Let us begin with the surface the binder covered on IscR, an HTH-type transcriptional regulator from the Chryseobacterium group. It was mostly helical, took in both ends of the chain, and mixed hydrophobic patches with charged side chains. The binder had 63 residues in three helices. All structures and binding effects here were computed, and none was measured.

The target: MFSKSCEYGIRAAIYVAKHSRNNHKVSLIEVAKHTDSPPAFMAKILQKLTKTEILSSLKGPTGGFFITEEHLNTISLLSIVLAIDGDGIFENCTLGLRRCDGQKPCPMHFNFRKIREEMRETLSNTSLKLLAEEVSDGITFLKR

The starting binder: NNSKKKRLLRRLLILYITAVIFLGFTDEEIDRLAEEAYEQAKSPEEFVEVFEELLREAVKERN

A model of the two together, with the target as the first chain:
């Protein structure tokens, strides 16, 4: 569904959001390490997120990347996707259903087909704060 | 009506993001679990419930 760059961007945004809620800024090296990404690749991702004002950055020894509390509540998952990949995801997305043969549509295909058709709305209604909270809860629930 | 559908679609999106982006599932593994949930479920709500449980079982097997 998401590009590799977008997956890393979502991971990075959630990591920065978690630390920003504790008033901590994080460095490029910290983000790259915790997202299992080469620093040069992650630098490009963070630049895209900063350019679109999803992330903020401060230079200096006490600086780093952060997200304001207002942006935690107002930045959507759609904004992250657009900042990294533009609108292209909505033209080519076949959410995990690459073999959509059309002869035996499944409920996952129908539900994800509807998400694909409504993807922009669903992404726009998912705030960064909601995403970070729900992913954290989901990891805990799935590991029980 | 719309709020139930929207909540269901967002729940599926979060499950996908959690499994694929954070837990290392491939899209192919997700498709397989979704097909299995489809065979069991009689409604979209039941589909999400069964799919979520199948994911939990798959996470346990990875340990």
């Amino acid at each position: 569904m998401f590009s590799k760059s977008c997956e890393y961007g979502i991971r990075a945004a959630i990591y920065v959001a978690k630390h920003s809620r504790n008033n901590h800024k994080v460095s490029l090296i910290e983000v790259a390490k915790h997202t299992d990404s080469p620093p040069a690749f992650m630098a490009k991702i963070l630049q895209k997120l900063t350019k679109t004002e999803i992330l903020s950055s401060l230079k200096g020894p006490t600086g780093g990347f952060f997200i304001t509390e207002e942006h935690l509540n107002t930045i959507s998952l759609l904004s992250i996707v657009l900042a990294i990949d533009g609108d292209g995801i909505f033209e080519n997305c076949t959410l995990g259903l690459r073999r959509c043969d059309g002869q035996k549509p499944c409920p996952m295909h129908f539900n994800f087909r509807k998400i694909r058709e409504e993807m922009r709305e669903t992404l726009s209604n998912t705030s960064l704060k909601l995403l970070a909270e729900e992913v954290s809860d989901g990891i805990t629930f799935l590991k029980r | 009506n719309n709020s139930k559908k929207k909540r269901l679609l967002r729940r599926l999106l979060i499950l996908y993001i959690t499994a694929v982006i954070f837990l290392g599932f491939t899209d192919e593994e997700i498709d397989r679990l979704a097909e299995e949930a489809y065979e069991q479920a009689k409604s979209p709500e039941e589909f999400v419930e069964v799919f979520e449980e199948l994911l939990r079982e798959a996470v346990k097997e990875r340990n």

Each round changed the best design so far, which I will call the reference, and was compared with it.

## Round 1: positions 44 and 52

We began in helix 3 with P44D+E52K. The binder's Pro44 grazed the target's Asn111, and Glu52 rested on its Phe141. The pair was expected to help and became the reference. Asp44 and Lys52 kept those same partners, while helix 1 gained a few contacts and lost one. Nothing there clearly explained the gain or singled out either change.

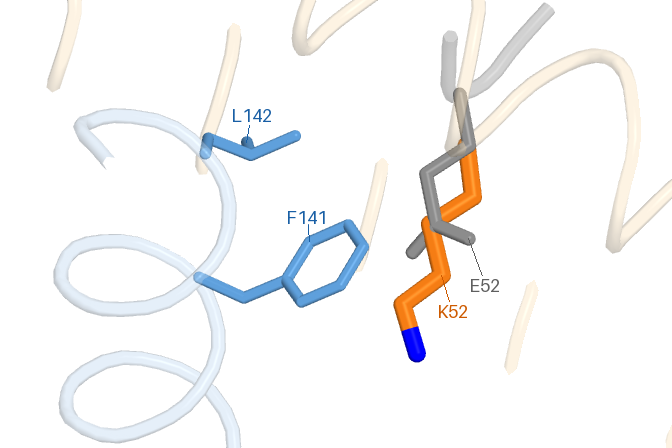
E52K beside the target's Phe141 and Leu142, with the old side chain gray, the new one orange and target residues blue. Dashes in these pictures mark polar contacts in a single prediction; the text follows the consensus of the predictions, so the two can differ.

## Round 2: position 10

In helix 1, R10D replaced an arginine that hydrogen-bonded to the backbone of the target's Asn125 and lay against Thr126 and Leu130. This was a poorer predicted binder. Aspartate only brushed the target's Thr122 and Asn125, probably too short to make the hydrogen bond.

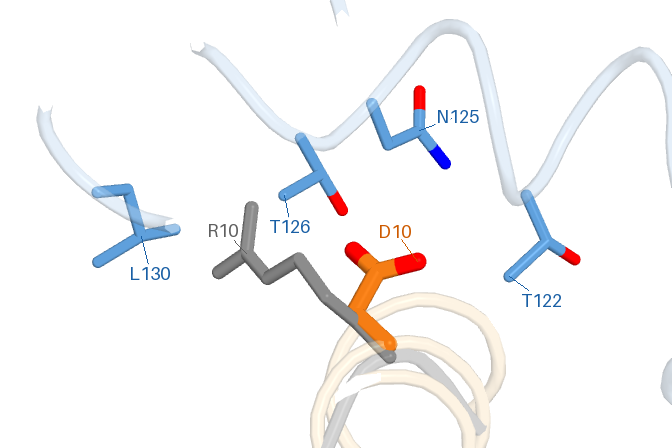
R10D with the target's Thr122, Asn125, Thr126 and Leu130.

## Round 3: positions 16 and 27

Next came Y16H+D27N. The binder's Tyr16 hydrogen-bonded to the backbone of the target's Met1 and touched Phe2, Leu97 and Phe112, while Asp27, in helix 2, skimmed Met1. Together they were expected to hurt. Asn27 settled against Met1, but His16 held no lasting contact. Perhaps the smaller, more polar ring suited this hydrophobic patch less well.

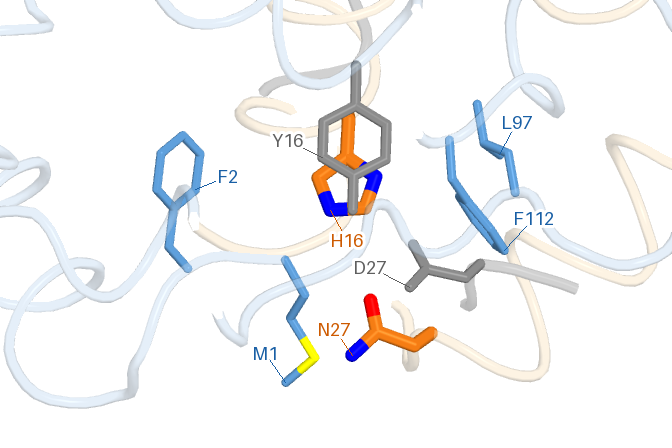
Y16H+D27N with the target's Met1, Phe2, Leu97 and Phe112.

## Round 4: position 9

L9E altered a helix 1 leucine lying across the target's Lys114, Ile115 and Glu118. The change was expected to hurt. Glutamate still touched Ile115, but it brought a negative charge close to Glu118, so repulsion likely added to the loss of hydrophobic contact.

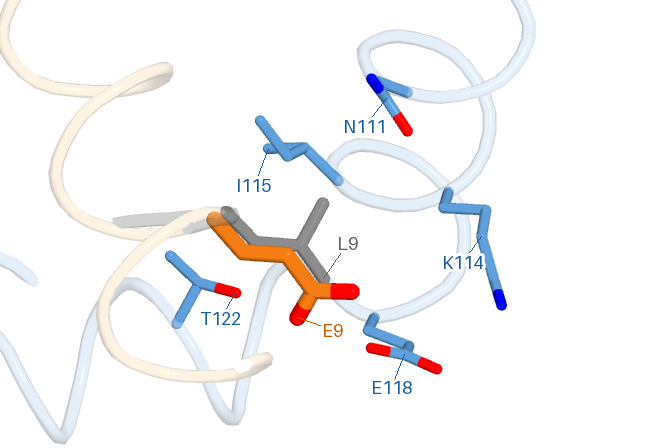
L9E with the target's Lys114, Ile115 and Glu118.

## Round 5: positions 12 and 47

Now consider L12Y+F47D. The binder's Leu12 sat against the target's Asn111, Phe112 and Ile115, and Phe47 against Asn111. Predicted binding stayed about the same, and the reference stood. Tyr12 kept only Phe112, and Asp47 had no regular partner. New contacts elsewhere, with the target's Leu77 and Leu142, may have compensated.

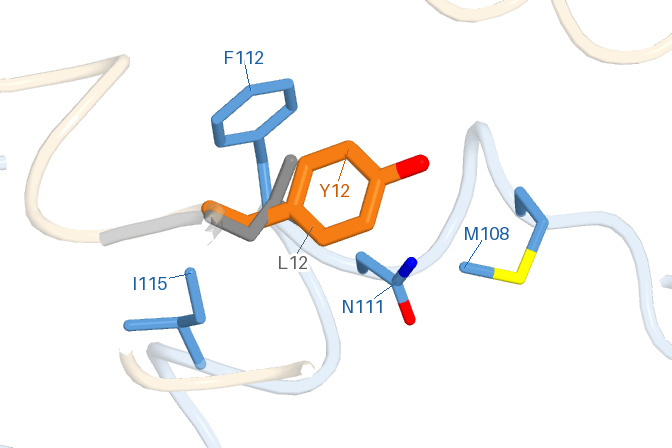
L12Y with the target's Asn111, Phe112 and Ile115.

## Round 6: position 13

L13F changed a leucine in the middle of helix 1 that touched the target's Thr122. The result was a far poorer predicted binder, with no reliable placement on the target. My inference is that the space could not accommodate a rigid aromatic ring.

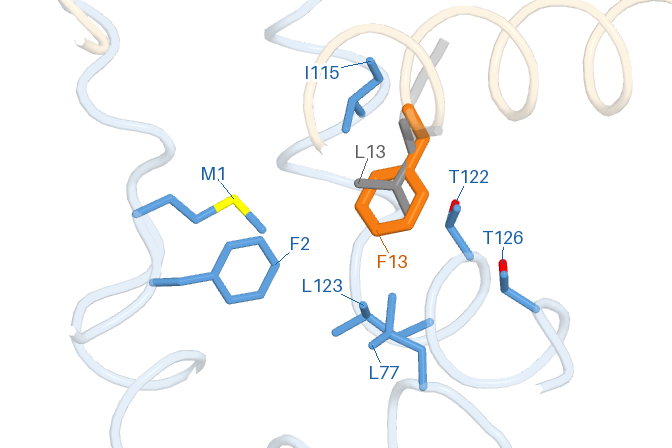
L13F with target residues including Phe2, Leu77, Thr122 and Leu123.

## Round 7: positions 21 and 35

In I21M+E35F, the binder's Ile21 had nestled among the target's Phe2, Glu7, Ile10 and Arg11, while Glu35, in helix 2, hardly reached Met108. This better predicted binder became the reference. Met21 kept those partners and added a backbone hydrogen bond to Arg11, whereas Phe35 made no consistent contact. A flexible, unbranched chain may have fitted better, though the two changes were not separated.

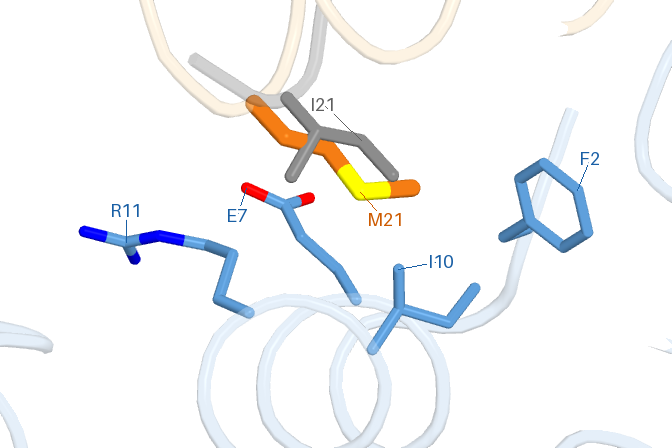
I21M with the target's Phe2, Glu7, Ile10 and Arg11.

## Round 8: position 56

R56K exchanged a helix 3 arginine that lay on the target's Phe141, Leu142 and Arg144 and hydrogen-bonded to the Arg144 backbone. It was expected to make little difference and was not kept. Lysine lost the bond and sat near Arg144's positive charge, but still covered Phe141 and Leu142. That packing, with small gains elsewhere, perhaps sufficed.

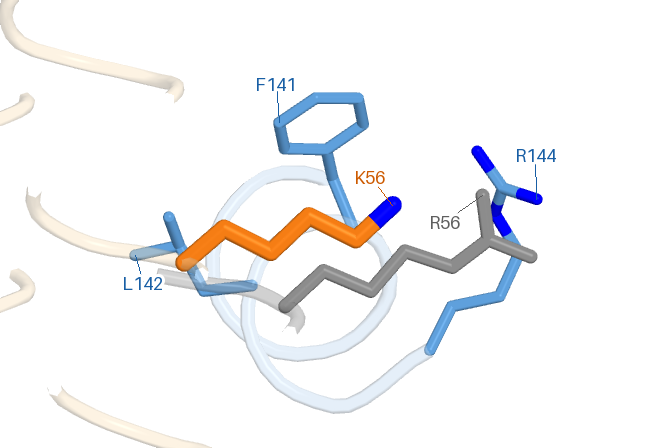
R56K with the target's Phe141, Leu142 and Arg144.

## Round 9: positions 14 and 18

Back in helix 1, we had I14N+T18Y. The binder's Ile14 contacted the target's Thr126, Leu131 and Glu134, and Thr18 lay against Gly138 and Ile139. The pair was expected to hurt badly, and the complex could not be modelled with confidence. Asparagine may have spoiled a hydrophobic contact, tyrosine may have crowded the close approach to glycine, or both.

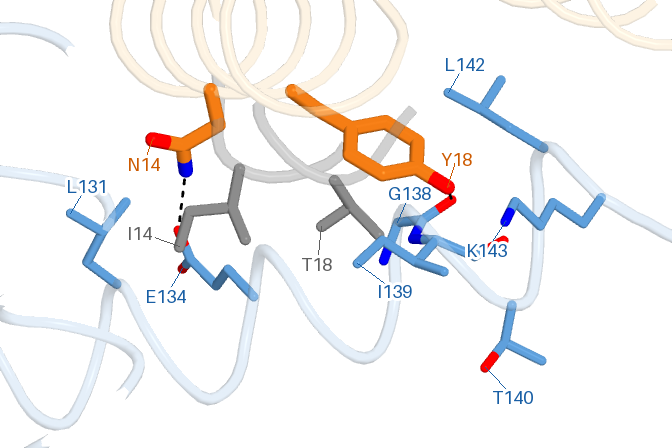
I14N+T18Y with target residues including Leu131, Glu134, Gly138 and Ile139.

## Round 10: position 22

F22V replaced a helix 1 ring spanning the target's Arg11, Ile14, Val135 and Ile139. A poorer predicted binder emerged. Valine reached only Ile139, and the binder's Ile17 and Thr18 also lost contacts. The ring probably bridged a gap that valine was too small to fill.

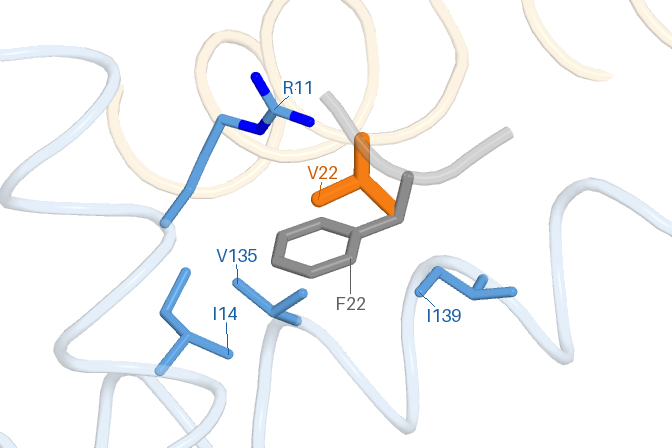
F22V with the target's Arg11, Ile14, Val135 and Ile139.

## Round 11: position 10

R10Q revisited the binder's arginine on the target's Asn125 backbone, Thr126 and Leu130. This change was expected to help, and it gave the new reference. Glutamine kept the Asn125 hydrogen bond and added one to Thr126, while the binder's Arg7 gained a salt bridge to the target's Glu134. The neutral amide apparently offered reach and hydrogen bonding that aspartate lacked.

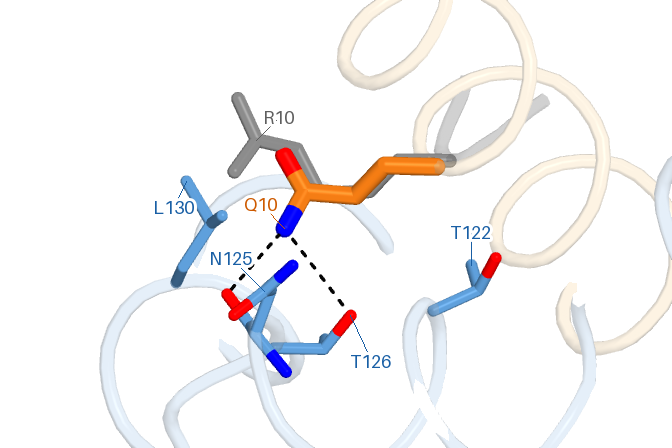
R10Q with the target's Thr122, Asn125, Thr126 and Leu130.

## Round 12: positions 31 and 52

Then came D31A+K52E. The binder's Asp31, in helix 2, leaned on the target's Met108, and Lys52 on Phe141. The combination was expected to hurt. Ala31 scarcely reached Met108, Glu52 stayed on Phe141, and the binder's Arg7 lost its salt bridge. This was consistent with round 1 favoring lysine, but again position 52 did not change alone.

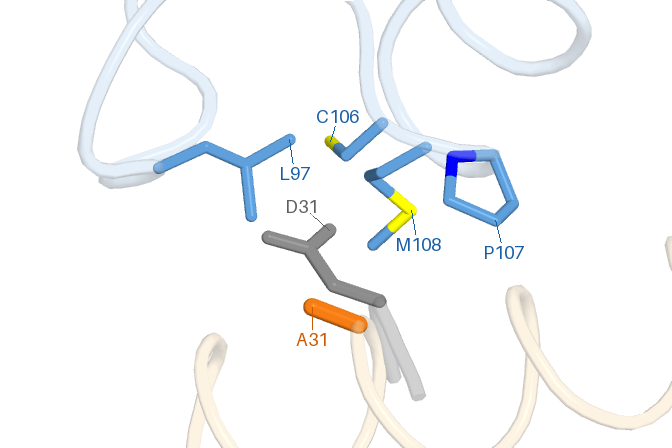
D31A with the target's Leu97, Cys106, Pro107 and Met108.

## Round 13: position 21

M21R changed the binder's methionine among the target's Phe2, Glu7, Ile10 and Arg11. It made a much poorer predicted binder, whose position on the target was uncertain. Despite the nearby Glu7, a positive charge was probably costly in a partly hydrophobic pocket bordered by Arg11.

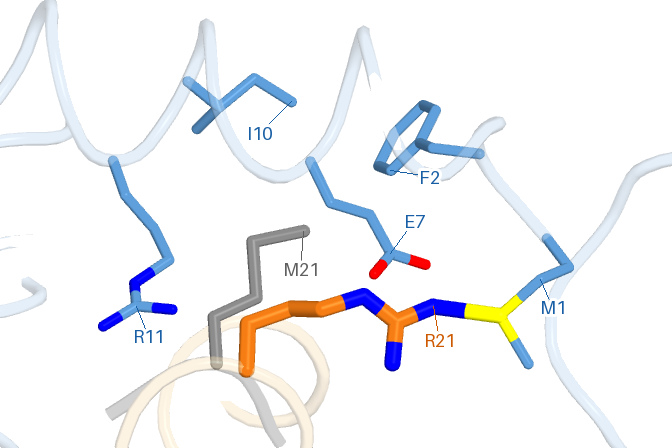
M21R with the target's Phe2, Glu7, Ile10 and Arg11.

## Round 14: positions 7 and 21

R7M+M21L changed that same methionine along with the binder's Arg7, which paired with the target's Glu134. These changes were expected to hurt. Met7 found no stable partner, and Leu21 lost the target's Phe2 while keeping its other contacts. Either the missing salt bridge or leucine's shorter reach could have been responsible.

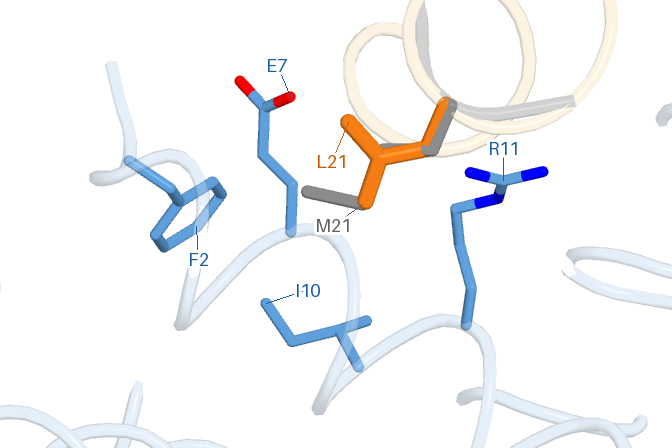
M21L with the target's Phe2, Glu7, Ile10 and Arg11.

## Round 15: positions 22 and 23

With F22L+L23A, we were at the end of helix 1, where Phe22 covered the target's Arg11, Ile14, Val135 and Ile139, and Leu23 met its Leu142. The design was a poorer predicted binder. Leu22 retained only Val135 and Ile139, Ala23 made glancing contacts, and helix 3 loosened from the target's tail. Shrinking both side chains likely left this corner underfilled.

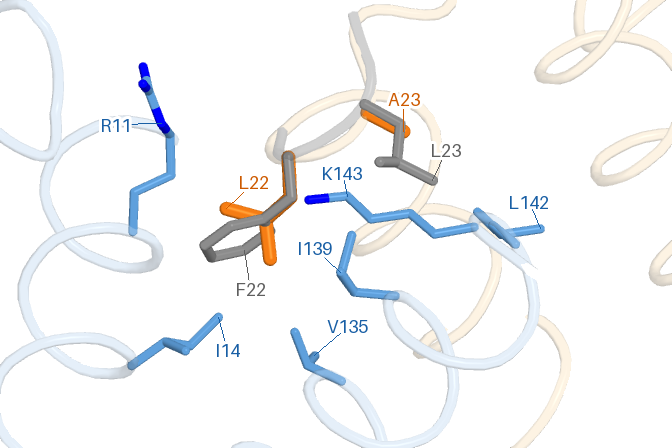
F22L+L23A with the target's Arg11, Ile14, Val135, Ile139 and Leu142.

## Round 16: positions 10 and 27

In Q10Y+D27Q, the binder's Gln10 had been hydrogen-bonded to the target's Asn125 and Thr126, and Asp27 had only edged up to Met1. The pair was expected to hurt greatly. Tyr10 lay against the target's Thr122, Thr126 and Glu134 without those bonds, Gln27 touched Gly96, and the binder's Arg7 lost its salt bridge. The bulky ring was a plausible cause, though it was not tested alone.

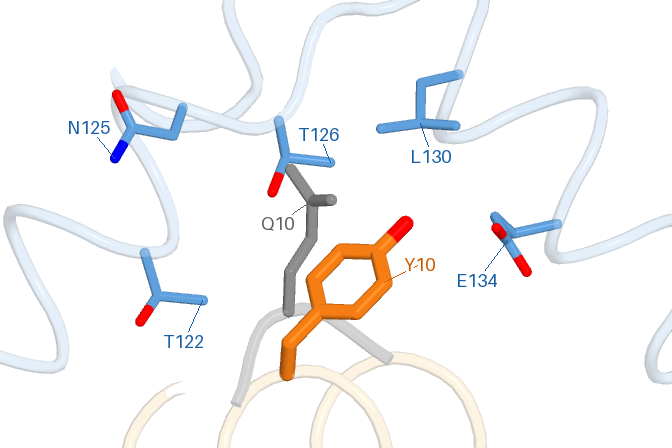
Q10Y with the target's Thr122, Asn125, Thr126 and Glu134.

## Round 17: positions 10 and 52

Q10E+K52W changed that hydrogen-bonding glutamine and the binder's lysine on the target's Phe141. The outcome was a poorer predicted binder. Trp52 spread over the target's Gly138, Phe141 and Leu142, but Glu10 merely touched Leu130. Glutamate has glutamine's length but cannot donate a hydrogen bond to a backbone carbonyl, a loss that may have outweighed the added packing.

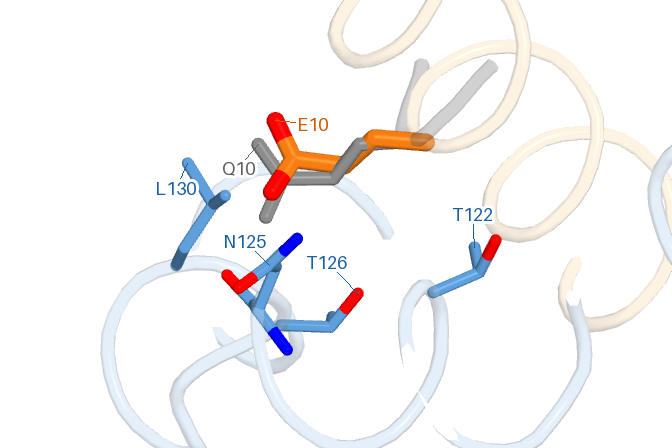
Q10E with the target's Asn125, Thr126 and Leu130.

## Round 18: positions 22 and 23

F22Y+L23K returned to the binder's ring between the target's Arg11, Ile14, Val135 and Ile139, and its leucine on Leu142. This pair was expected to hurt. Tyr22 kept the ring's partners and Lys23 touched Ile139 and Leu142, but the binder's Met21 lost its hydrogen bond to Arg11. A hydroxyl or a charge may have been unwelcome on this largely hydrophobic surface.

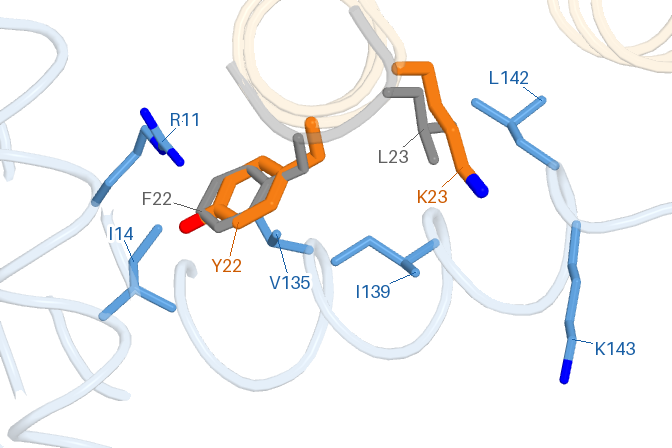
F22Y+L23K with the target's Arg11, Ile14, Val135, Ile139 and Leu142.

## What the target wanted

The best design came from round 11. It carried R10Q+I21M+E35F+P44D+E52K and was a far better predicted binder than the start, with a confidently modelled interface.

Its sequence: NNSKKKRLLQRLLILYITAVMFLGFTDEEIDRLAFEAYEQAKSDEEFVEVFKELLREAVKERN

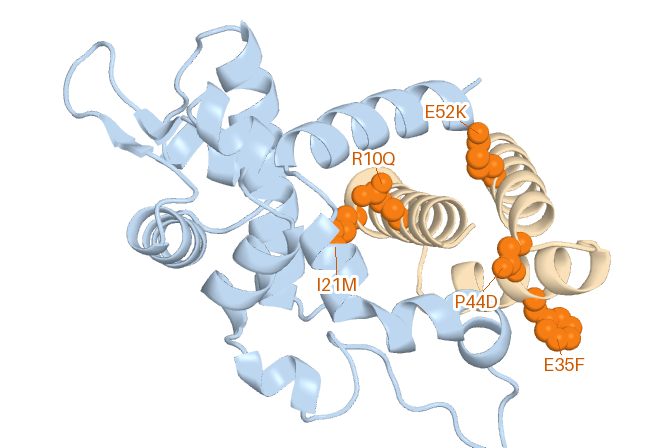
The final complex, with the target pale blue, the binder pale orange and side chains differing from the start as orange spheres.

So what should you take away? Helix 1 carried most of the interface. The predictions favored hydrophobic side chains of the appropriate size there: Leu9 on the target's Ile115, Leu13 by its Thr122, and Phe22 spanning its Arg11, Ile14, Val135 and Ile139. At position 10 they favored glutamine, hydrogen-bonded to the target's Asn125 and Thr126.

Evidence from paired changes was less direct. It favored methionine at binder position 21 and keeping Arg7, Ile14, Tyr16, Thr18 and Leu23. Helix 3 covered the target's Phe141 and Leu142, with lysine tentatively preferred at binder position 52 and either arginine or lysine tolerated at 56.

The predictions argued against acids at binder positions 9 and 10, a bulky ring at 13, arginine at 21 and a small side chain at 22. They also disfavored designs with tyrosine at 10 or 18, although neither was tried alone.